The target is a DUF7768 domain-containing protein from Bacillota.

Target sequence: MPKRKNYRTMVYICSPFLGDEAGNIEKAKYYCRVAVDRGFMPVASHLLYPQFMDDLTEREVAMQMALVLMGKCEEVWVIGKTISAGMAIEIEQAEYWHKRIRYFDEQMKELIDD

Starting minibinder sequence: MSQRKLLRRILEFLRKQGYTPEVLVEQPELADEILKKAQEAGRKASKEGASDEEITRAAEAAAQAVIDAYEEENQ

The predicted pose of the binder on its target:
């Protein structure tokens, strides 16, 4: 079926969460704001599931649901120069699915391979 | 060396040590320390103009140091 006229490319925001959870949530909001400003539809599991799920006791279920969301997105945007273990799982799965993966610094400047 | 290549080499090394991403997620503080130290060491070596092999060795050494400290504490 054709896409709607105002369709935005869905992009999964792959960014850190554990450690400084509050700070990482604020950063994810910024990444999403930039994605919207650039005409994309950001999907950020870190802004969704912590609203109603416990990260410690429900981590595996939350990760599986995040992977489902990522599977629905056309692109995966990896933000930051230090990749966490959770991000590594998402990246490996995205590579397995042959998703377009783009890498950005925390200022949302796209990183170019050497 | 690109960020993608560095991560891949770190993850390959960690798999040989028994630390797959799935294992690491179950120990989040250890996982983040290993990955942080390895990536920082690799980036530092890259900024200093090291070869890809030297960058890889620096990252691997940093990862191994964290693993060794953890295993010593838990033996």
């Amino acid at each position: 079926m054709p896409k709607r006229k105002n369709y935005r490319t869905m992009v999964y925001i792959c960014s850190p969460f554990l450690g400084d959870e509050a700070g990482n949530i604020e950063k994810a909001k910024y990444y999403c704001r930039v994605a919207v400003d650039r005409g994309f539809m950001p999907v950020a599991s870190h802004l969704l599931y912590p609203q109603f799920m416990d990260d410690l006791t429900e981590r595996e279920v939350a990760m599986q649901m995040a992977l489902v969301l990522m599977g629905k997105c056309e692109e995966v945007w990896v933000i930051g120069k230090t990749i966490s273990a959770g991000m590594a799982i998402e990246i490996e799965q995205a590579e397995y699915w042959h998703k377009r993966i783009r890498y950005f610094d925390e200022q949302m400047k796209e990183l170019i391979d050497d | 060396m690109s960020q993608r290549k560095l991560l891949r080499r770190i993850l390959e090394f960690l798999r040989k040590q028994g630390y797959t991403p799935e294992v690491l997620v179950e120990q989040p503080e250890l996982a983040d320390e290993i990955l942080k130290k390895a990536q920082e060491a690799g980036r530092k070596a890259s900024k200093e103009g090291a070869s890809d092999e030297e960058i890889t060795r620096a990252a691997e050494a940093a990862a191994q140091a964290v693993i060794d400290a953890y295993e010593e504490e838990n033996q």

Every structure here is a computed model of the two proteins together, and every outcome is a prediction rather than a measurement.

What happens when the starting binder takes L35D and R43P together?

The pair is predicted to be strongly deleterious. In the binder's third helix, Leu35 rests against target Ser84 and Ala85, while Arg43 hydrogen-bonds to target Thr82 and the Lys81 backbone. The variant cannot be placed reliably on the target. A charge at a packing site and a helix-disrupting proline are both plausible causes. The starting design is kept.

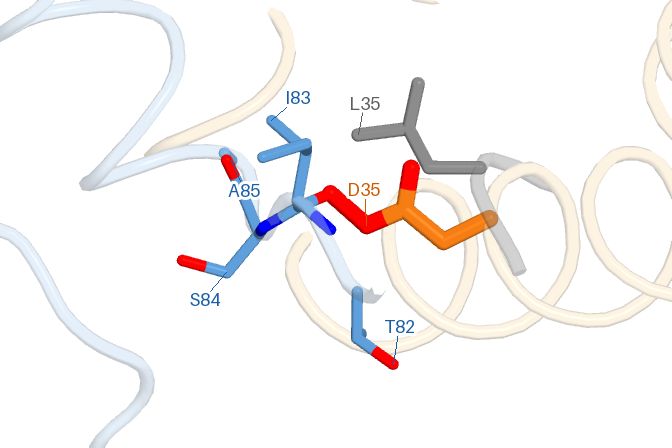
L35D beside target Thr82, Ile83, Ser84 and Ala85, with the old side chain in gray, the new one in orange and target residues in blue. These views use one predicted model apiece and draw its polar contacts as dashes; the description keeps to bonds found in a majority of the models.

How does the binder fare with V25M and Q39N?

This step is predicted to be highly deleterious and is discarded. Binder Val25, in the second helix, touches target Ala85 and Ile89. Binder Gln39, in the third, lies against target Thr82 and Ile83 and hydrogen-bonds to the Ile83 backbone. The shorter asparagine may fail to reach that backbone, but with two changes and no dependable model of the complex, the cause stays open.

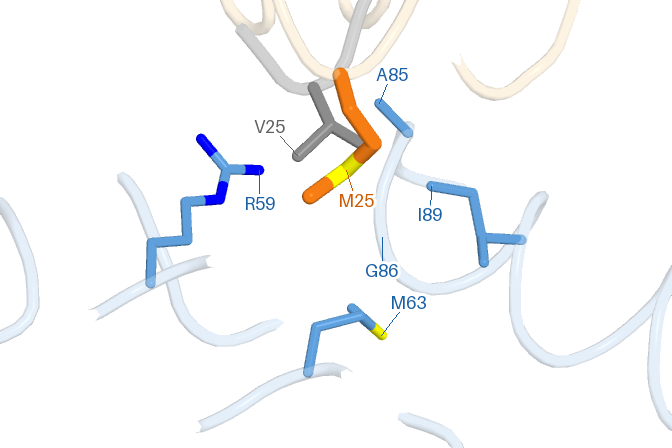
V25M with target Arg59, Met63, Ala85, Gly86 and Ile89.

What does D32L do on its own?

It is predicted to be strongly deleterious, so the aspartate stays. Asp32, in the binder's third helix, only grazes target Ser84 and Ala85, yet the leucine variant has no convincing bound arrangement. A polar group may suit this spot, though such light contact does not explain so large an effect.

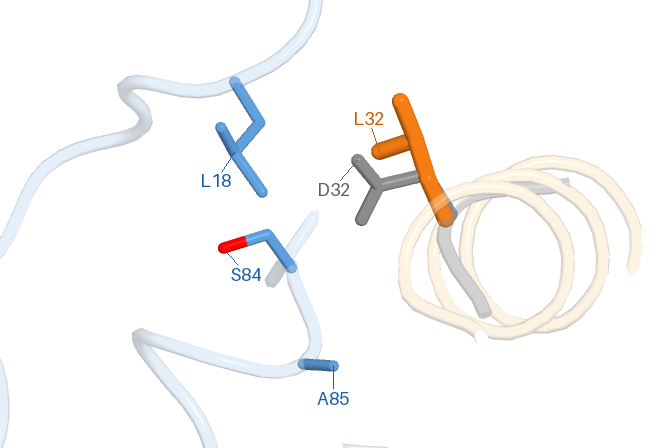
D32L laid onto the earlier design's pose, near target Leu18, Ser84 and Ala85.

What about P28T combined with R43Q?

The combination is predicted to be deleterious and is dropped. In the binder's third helix, Thr28 settles against target Arg59, which proline only brushed. Gln43, however, loses the arginine's hydrogen bonds and hardly reaches target Thr82. Elsewhere, binder Leu24 gains target Ile89 and binder Val25 gains target Glu60 and Met63, while binder Leu35 leaves target Ser84. The added packing apparently does not make up for the losses.

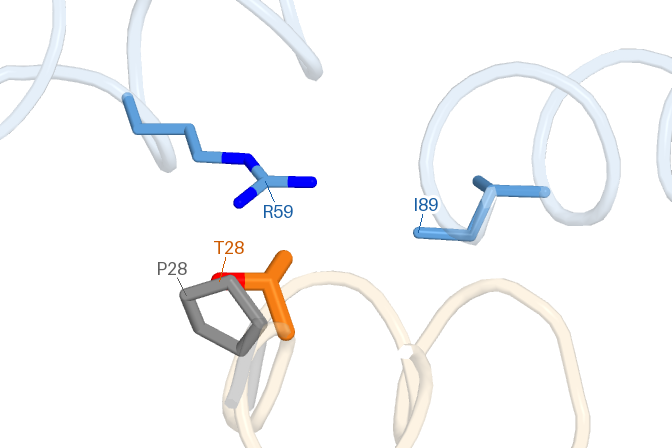
P28T near target Arg59 and Ile89, with the old binder laid onto the new pose.

What follows from Q3V, in the binder's first helix?

This change is predicted to be strongly beneficial. Binder Gln3 touches target Lys81 and hydrogen-bonds to the backbone of Gly80 and Lys81. Valine gives up those bonds and nestles among target Lys81, Ile83 and Tyr103. The likely lesson is that covering this largely nonpolar patch is worth more than hydrogen bonds that water could also supply. The Q3V variant becomes the best design so far, and the next step builds on it.

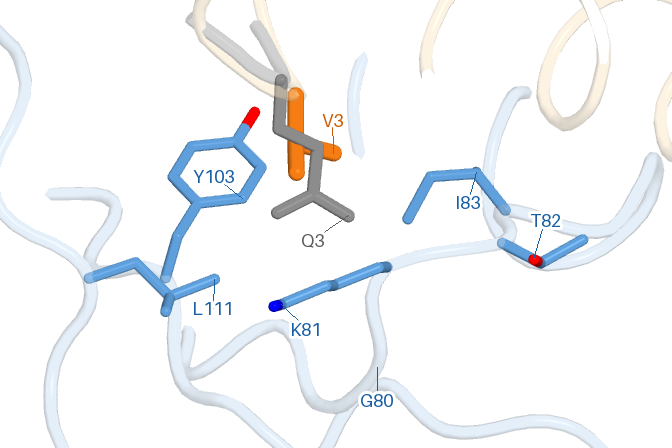
Q3V among target Gly80, Lys81, Ile83, Tyr103 and Leu111.

How do V3Y and K5N compare with that design?

Together they are predicted to be highly deleterious, and neither is kept. Binder Tyr3 touches the same target residues as valine and restores the hydrogen bonds to the Gly80 and Lys81 backbone. Nearby, binder Asn5 loses the lysine's faint contact with target Asp113. These contacts do not account for the drop. Tyrosine may be too bulky for the site, but its effect cannot be separated from that of K5N.

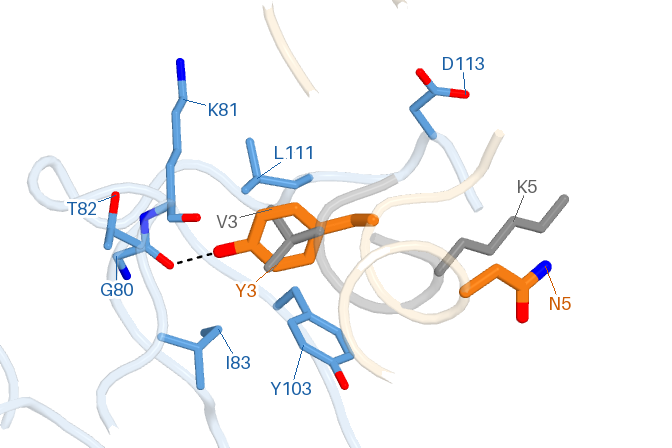
V3Y and K5N with target Gly80, Lys81, Ile83, Tyr103 and Asp113.

What is the effect of R4M with P28Y?

The step is predicted to be strongly deleterious and is set aside. In the binder's first helix, Met4 still touches target Tyr103 but lacks the salt bridge that Arg4 makes to target Asp113. Binder Tyr28 extends beyond the proline's contact with target Leu18 to reach Arg59, Ala85 and Gly86, hydrogen-bonding to the Gly86 backbone. Meanwhile, binder Val3 loses target Tyr103 and binder Leu35 loses target Ser84. The missing charge could be responsible, as could a large ring shifting the binder.

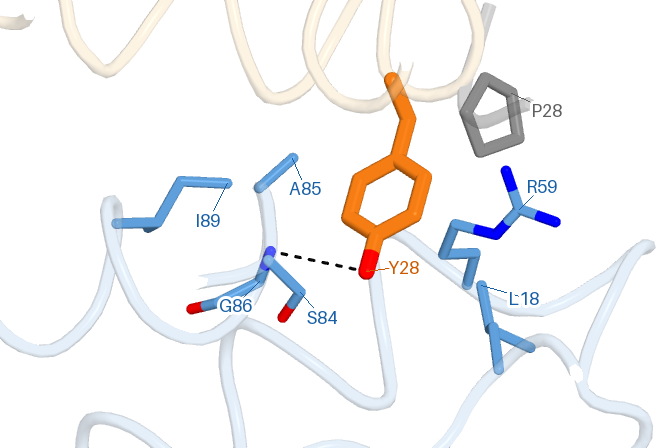
P28Y with target Leu18, Arg59, Ala85 and Gly86.

What if D32Y and Q39F put two aromatic rings on the third helix?

The result is predicted to be severely deleterious, and both are rejected. In the best design so far, binder Asp32 and Gln39 hydrogen-bond to the target backbone at Ala85 and Ile83, respectively. No reliable complex emerges for the variant. Phenylalanine's side chain cannot replace such a bond, and either ring may crowd this stretch of the target.

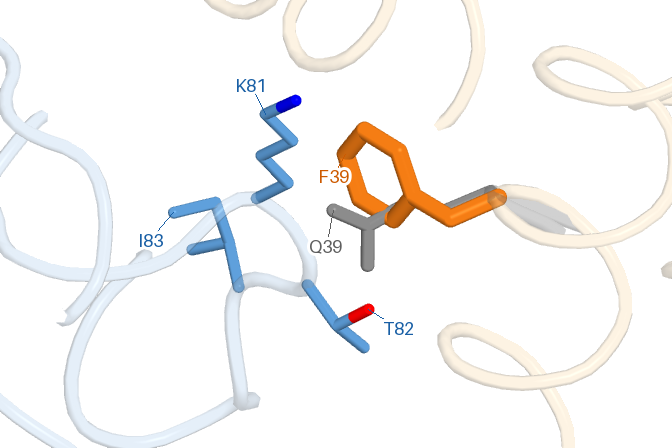
Q39F laid onto the earlier design's pose, beside target Lys81, Thr82 and Ile83.

How does the design respond to P28G?

The change is predicted to be roughly neutral. Binder Pro28 leans on target Leu18, whereas glycine has no lasting contact with the target. That suggests the Leu18 contact contributes little. The proline is retained.

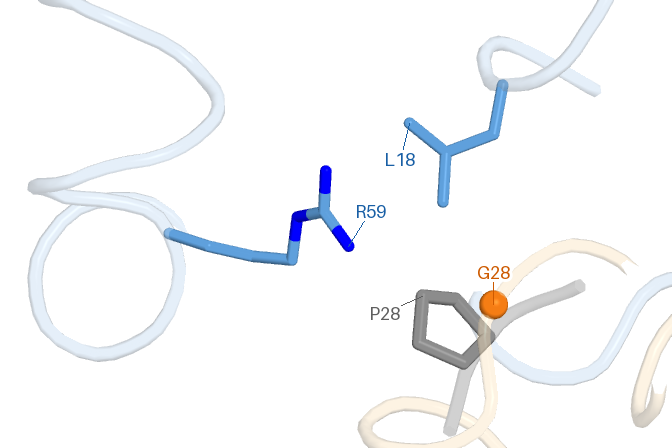
P28G near target Leu18 and Arg59.

What comes of R15K in the first helix?

This swap is predicted to be about neutral and is not adopted. Binder Lys15 forms a salt bridge with target Glu92, just as arginine does, so the positive charge seems to matter more than the shape of the group carrying it.

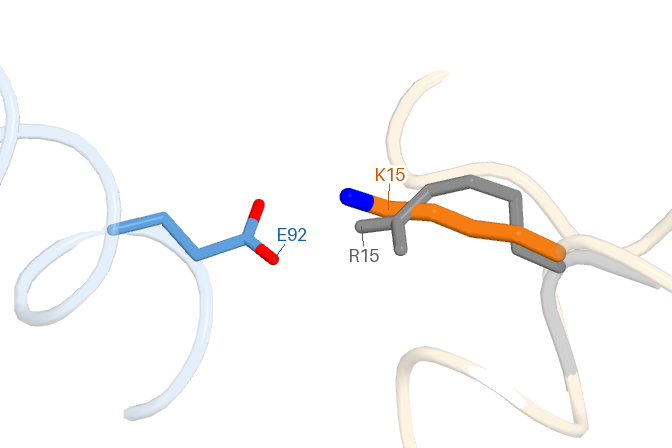
R15K opposite target Glu92.

And what of the charge reversal K47E?

It is predicted to be essentially neutral. Position 47, in the binder's third helix, makes no consistent contact with the target as either residue, which probably explains the tolerance. Lys47 stays.

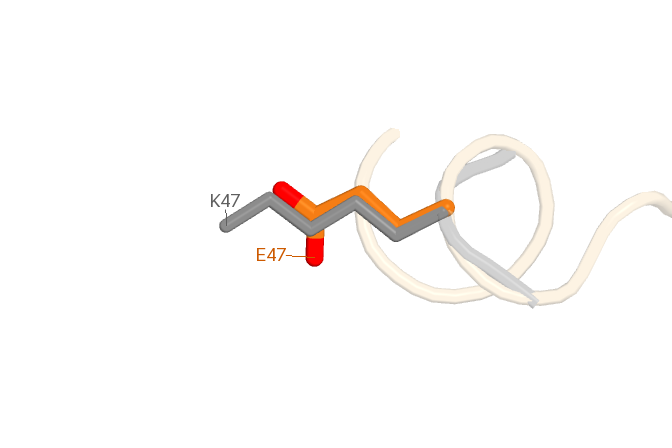
K47E, with no target residue close enough to be drawn.

What does V3K do?

Lysine here is predicted to be strongly deleterious. The packing of binder Val3 against target Lys81, Ile83 and Tyr103 disappears, leaving Lys3 with just a backbone hydrogen bond to target Asp113. As a lone change, this supports the idea that the site prefers a compact nonpolar side chain to a long charged one. Valine is kept.

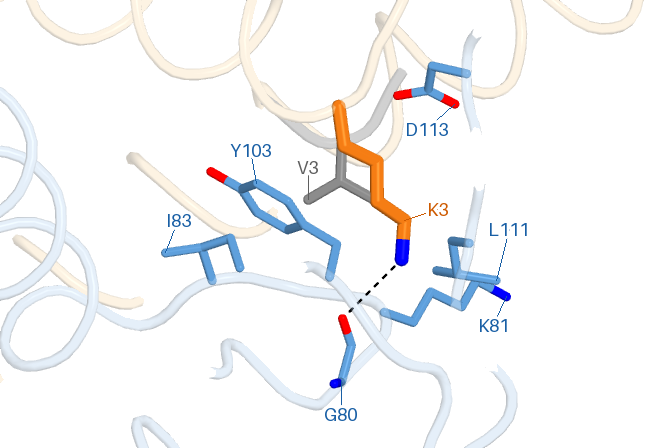
V3K with target Lys81, Ile83, Tyr103 and Asp113.

How do R8H and V25F perform together?

The pair is predicted to be beneficial. In the binder's first helix, His8 hydrogen-bonds to target Glu95, which arginine scarcely reached. In the second, where Val25 touched only target Ile89, Phe25 spreads across Arg59, Glu60, Met63 and Ile89 and makes a backbone hydrogen bond to Arg59. Binder Leu7 also gains target Ile91, and binder Pro28 gains target Arg59. The ring plausibly covers a surface too broad for valine, though either change could supply the benefit. Both join Q3V in the best design so far.

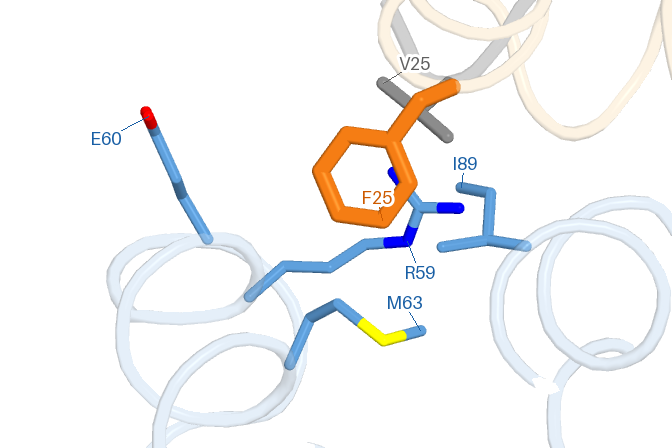
V25F with target Arg59, Glu60, Met63 and Ile89.

Where does K5R lead from there?

It is predicted to be close to neutral and is not carried forward. Binder Lys5 has no stable partner on the target, while Arg5 forms a salt bridge with target Asp114. Binder Ser2 gains a hydrogen bond to target Asp113, and binder Lys36 loses its contact with target Thr82. Polar links to the end of the target chain may be worth little, or the gains and loss may cancel.

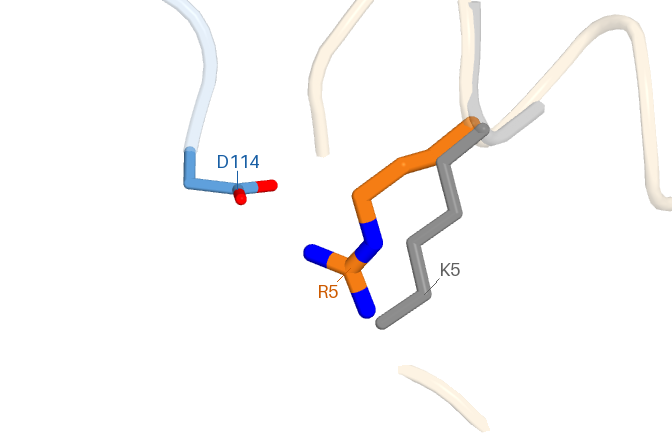
K5R beside target Asp114.

What happens with H8I and S46N?

This step is predicted to be deleterious, so it is dropped. Binder Ile8 cannot make the histidine's hydrogen bond to target Glu95, and binder Leu7 and Leu11 lose touch with target Ile91 and Glu92, respectively. Position 46, in the binder's third helix, has no regular target contact before or after. H8I is therefore the likelier cause, although it is not tested alone.

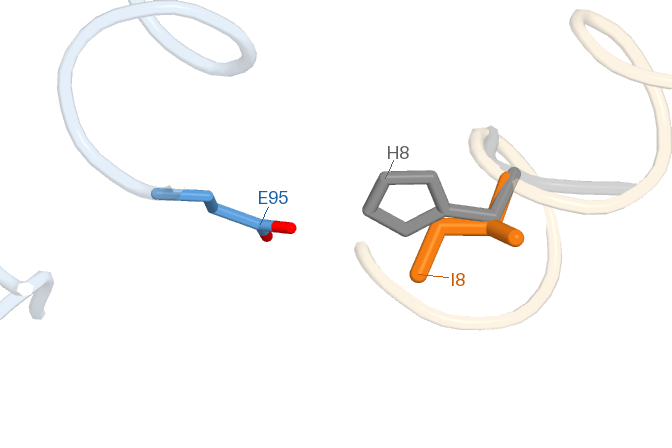
H8I near target Glu95.

What do the neighboring changes V3R and R4M bring?

They are predicted to be deleterious and are not kept. Binder Arg3 trades the valine's packing for a salt bridge and a backbone hydrogen bond with target Asp113. Binder Met4 keeps target Tyr103 and adds Ile91 and a backbone hydrogen bond to Asp113, but loses the salt bridge that Arg4 makes with target Glu95 in the best design so far. Binder Leu7 also leaves target Ile91. The new links seem a poor exchange, though the blame cannot be divided between the changes.

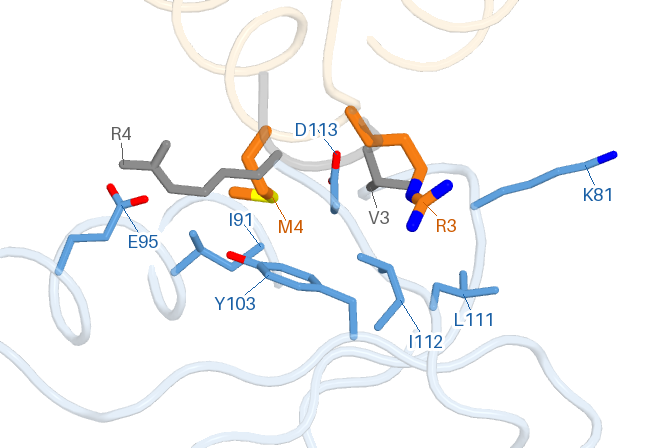
V3R and R4M with target Lys81, Ile91, Glu95, Tyr103 and Asp113.

How does R15K fare when paired with Q17K?

The outcome is predicted to be roughly neutral. Binder Lys15 again preserves the salt bridge to target Glu92, and position 17, in the same helix, has no settled contact either way. Binder Ser2 gains a hydrogen bond to target Asp113, while target Glu92 loses its packing with binder Leu11 and has the like charge of binder Glu22 close by. These shifts appear minor or offsetting, and the best design so far stands.

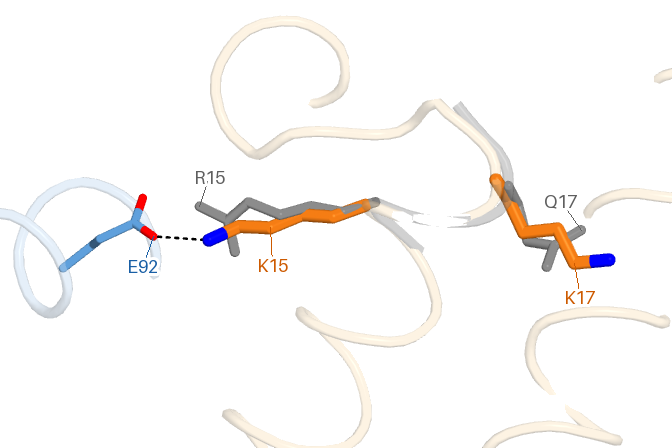
R15K and Q17K with target Glu92.

What is the result of E29L in the third helix?

This change is predicted to be about neutral. Neither glutamate nor leucine at binder position 29 holds a contact with the target, so the difference in chemistry probably goes unfelt at the interface. Glu29 remains.

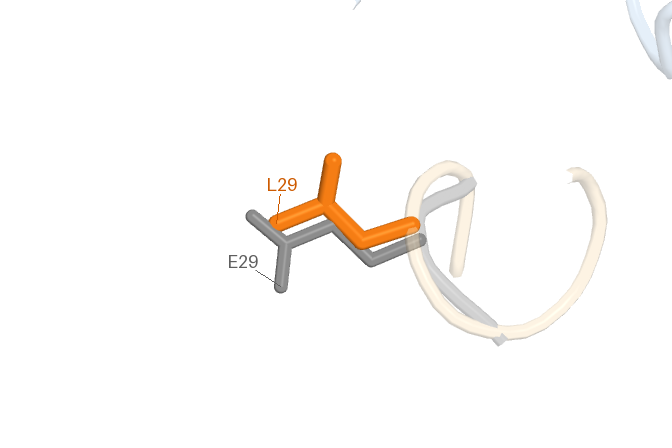
E29L, with no target residue near enough to appear.

What does L35S do in the same helix?

Serine is predicted to be strongly deleterious, and leucine is retained. Binder Ser35 gains a hydrogen bond to the backbone of target Ile83 but gives up the leucine's packing against Ser84 and Ala85. Binder Val3 also loses target Lys81, and binder Lys36 loses target Thr82. The leucine's nonpolar bulk seems to help seat the binder, which also fits the earlier step containing L35D.

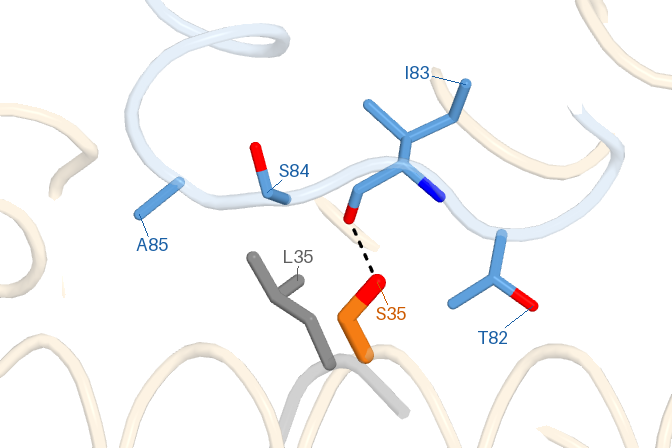
L35S beside target Thr82, Ile83, Ser84 and Ala85.

Which design comes out best overall?

It is the one carrying Q3V, R8H and V25F. Together these changes are predicted to be strongly beneficial relative to the start, and the interface is modeled with confidence.

Final sequence: MSVRKLLHRILEFLRKQGYTPEVLFEQPELADEILKKAQEAGRKASKEGASDEEITRAAEAAAQAVIDAYEEENQ

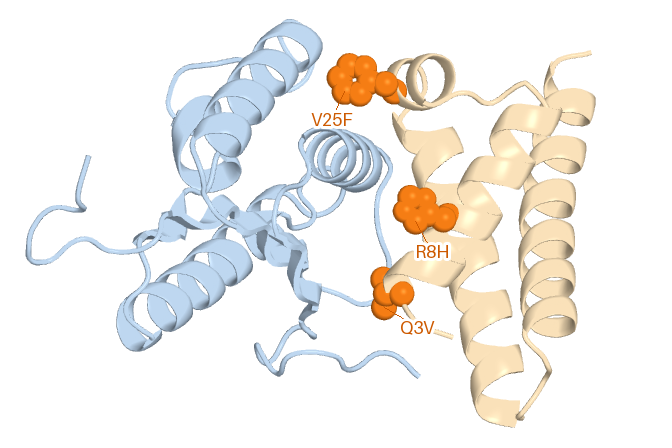
The whole final complex, with the target in pale blue, the binder in pale orange and the side chains that differ from the start as orange spheres.

What does this target want from a binder?

Along the binder's first helix, the predictions favor a compact nonpolar residue at position 3, against target Lys81, Ile83 and Tyr103. Binder Leu7 and Leu11 continue that packing, though neither is varied here. Polar partners meet the target's acidic residues: binder Arg4 and His8 at Glu95, and either arginine or lysine at binder position 15 at Glu92. In the second helix, the favored design lays Phe25 across target Arg59, Glu60, Met63 and Ile89, with a benefit seen only alongside binder His8.

The binder's third helix follows the target from Lys81 to Ala85. Here the predictions favor keeping binder Leu35 for packing, and binder Asp32, Gln39 and Arg43 for hydrogen bonds to the target backbone. The evidence is most direct for positions 32 and 35, which are each changed alone.

The predictions argue against long charged residues at binder position 3, small polar ones at 35 and leucine at 32, and less directly against aromatic rings at 3, 28, 32 and 39. The changes tried at positions 29 and 47, away from the contacts, make little difference. An added hydrogen bond or salt bridge is no guarantee of better predicted binding, especially when it replaces nonpolar packing.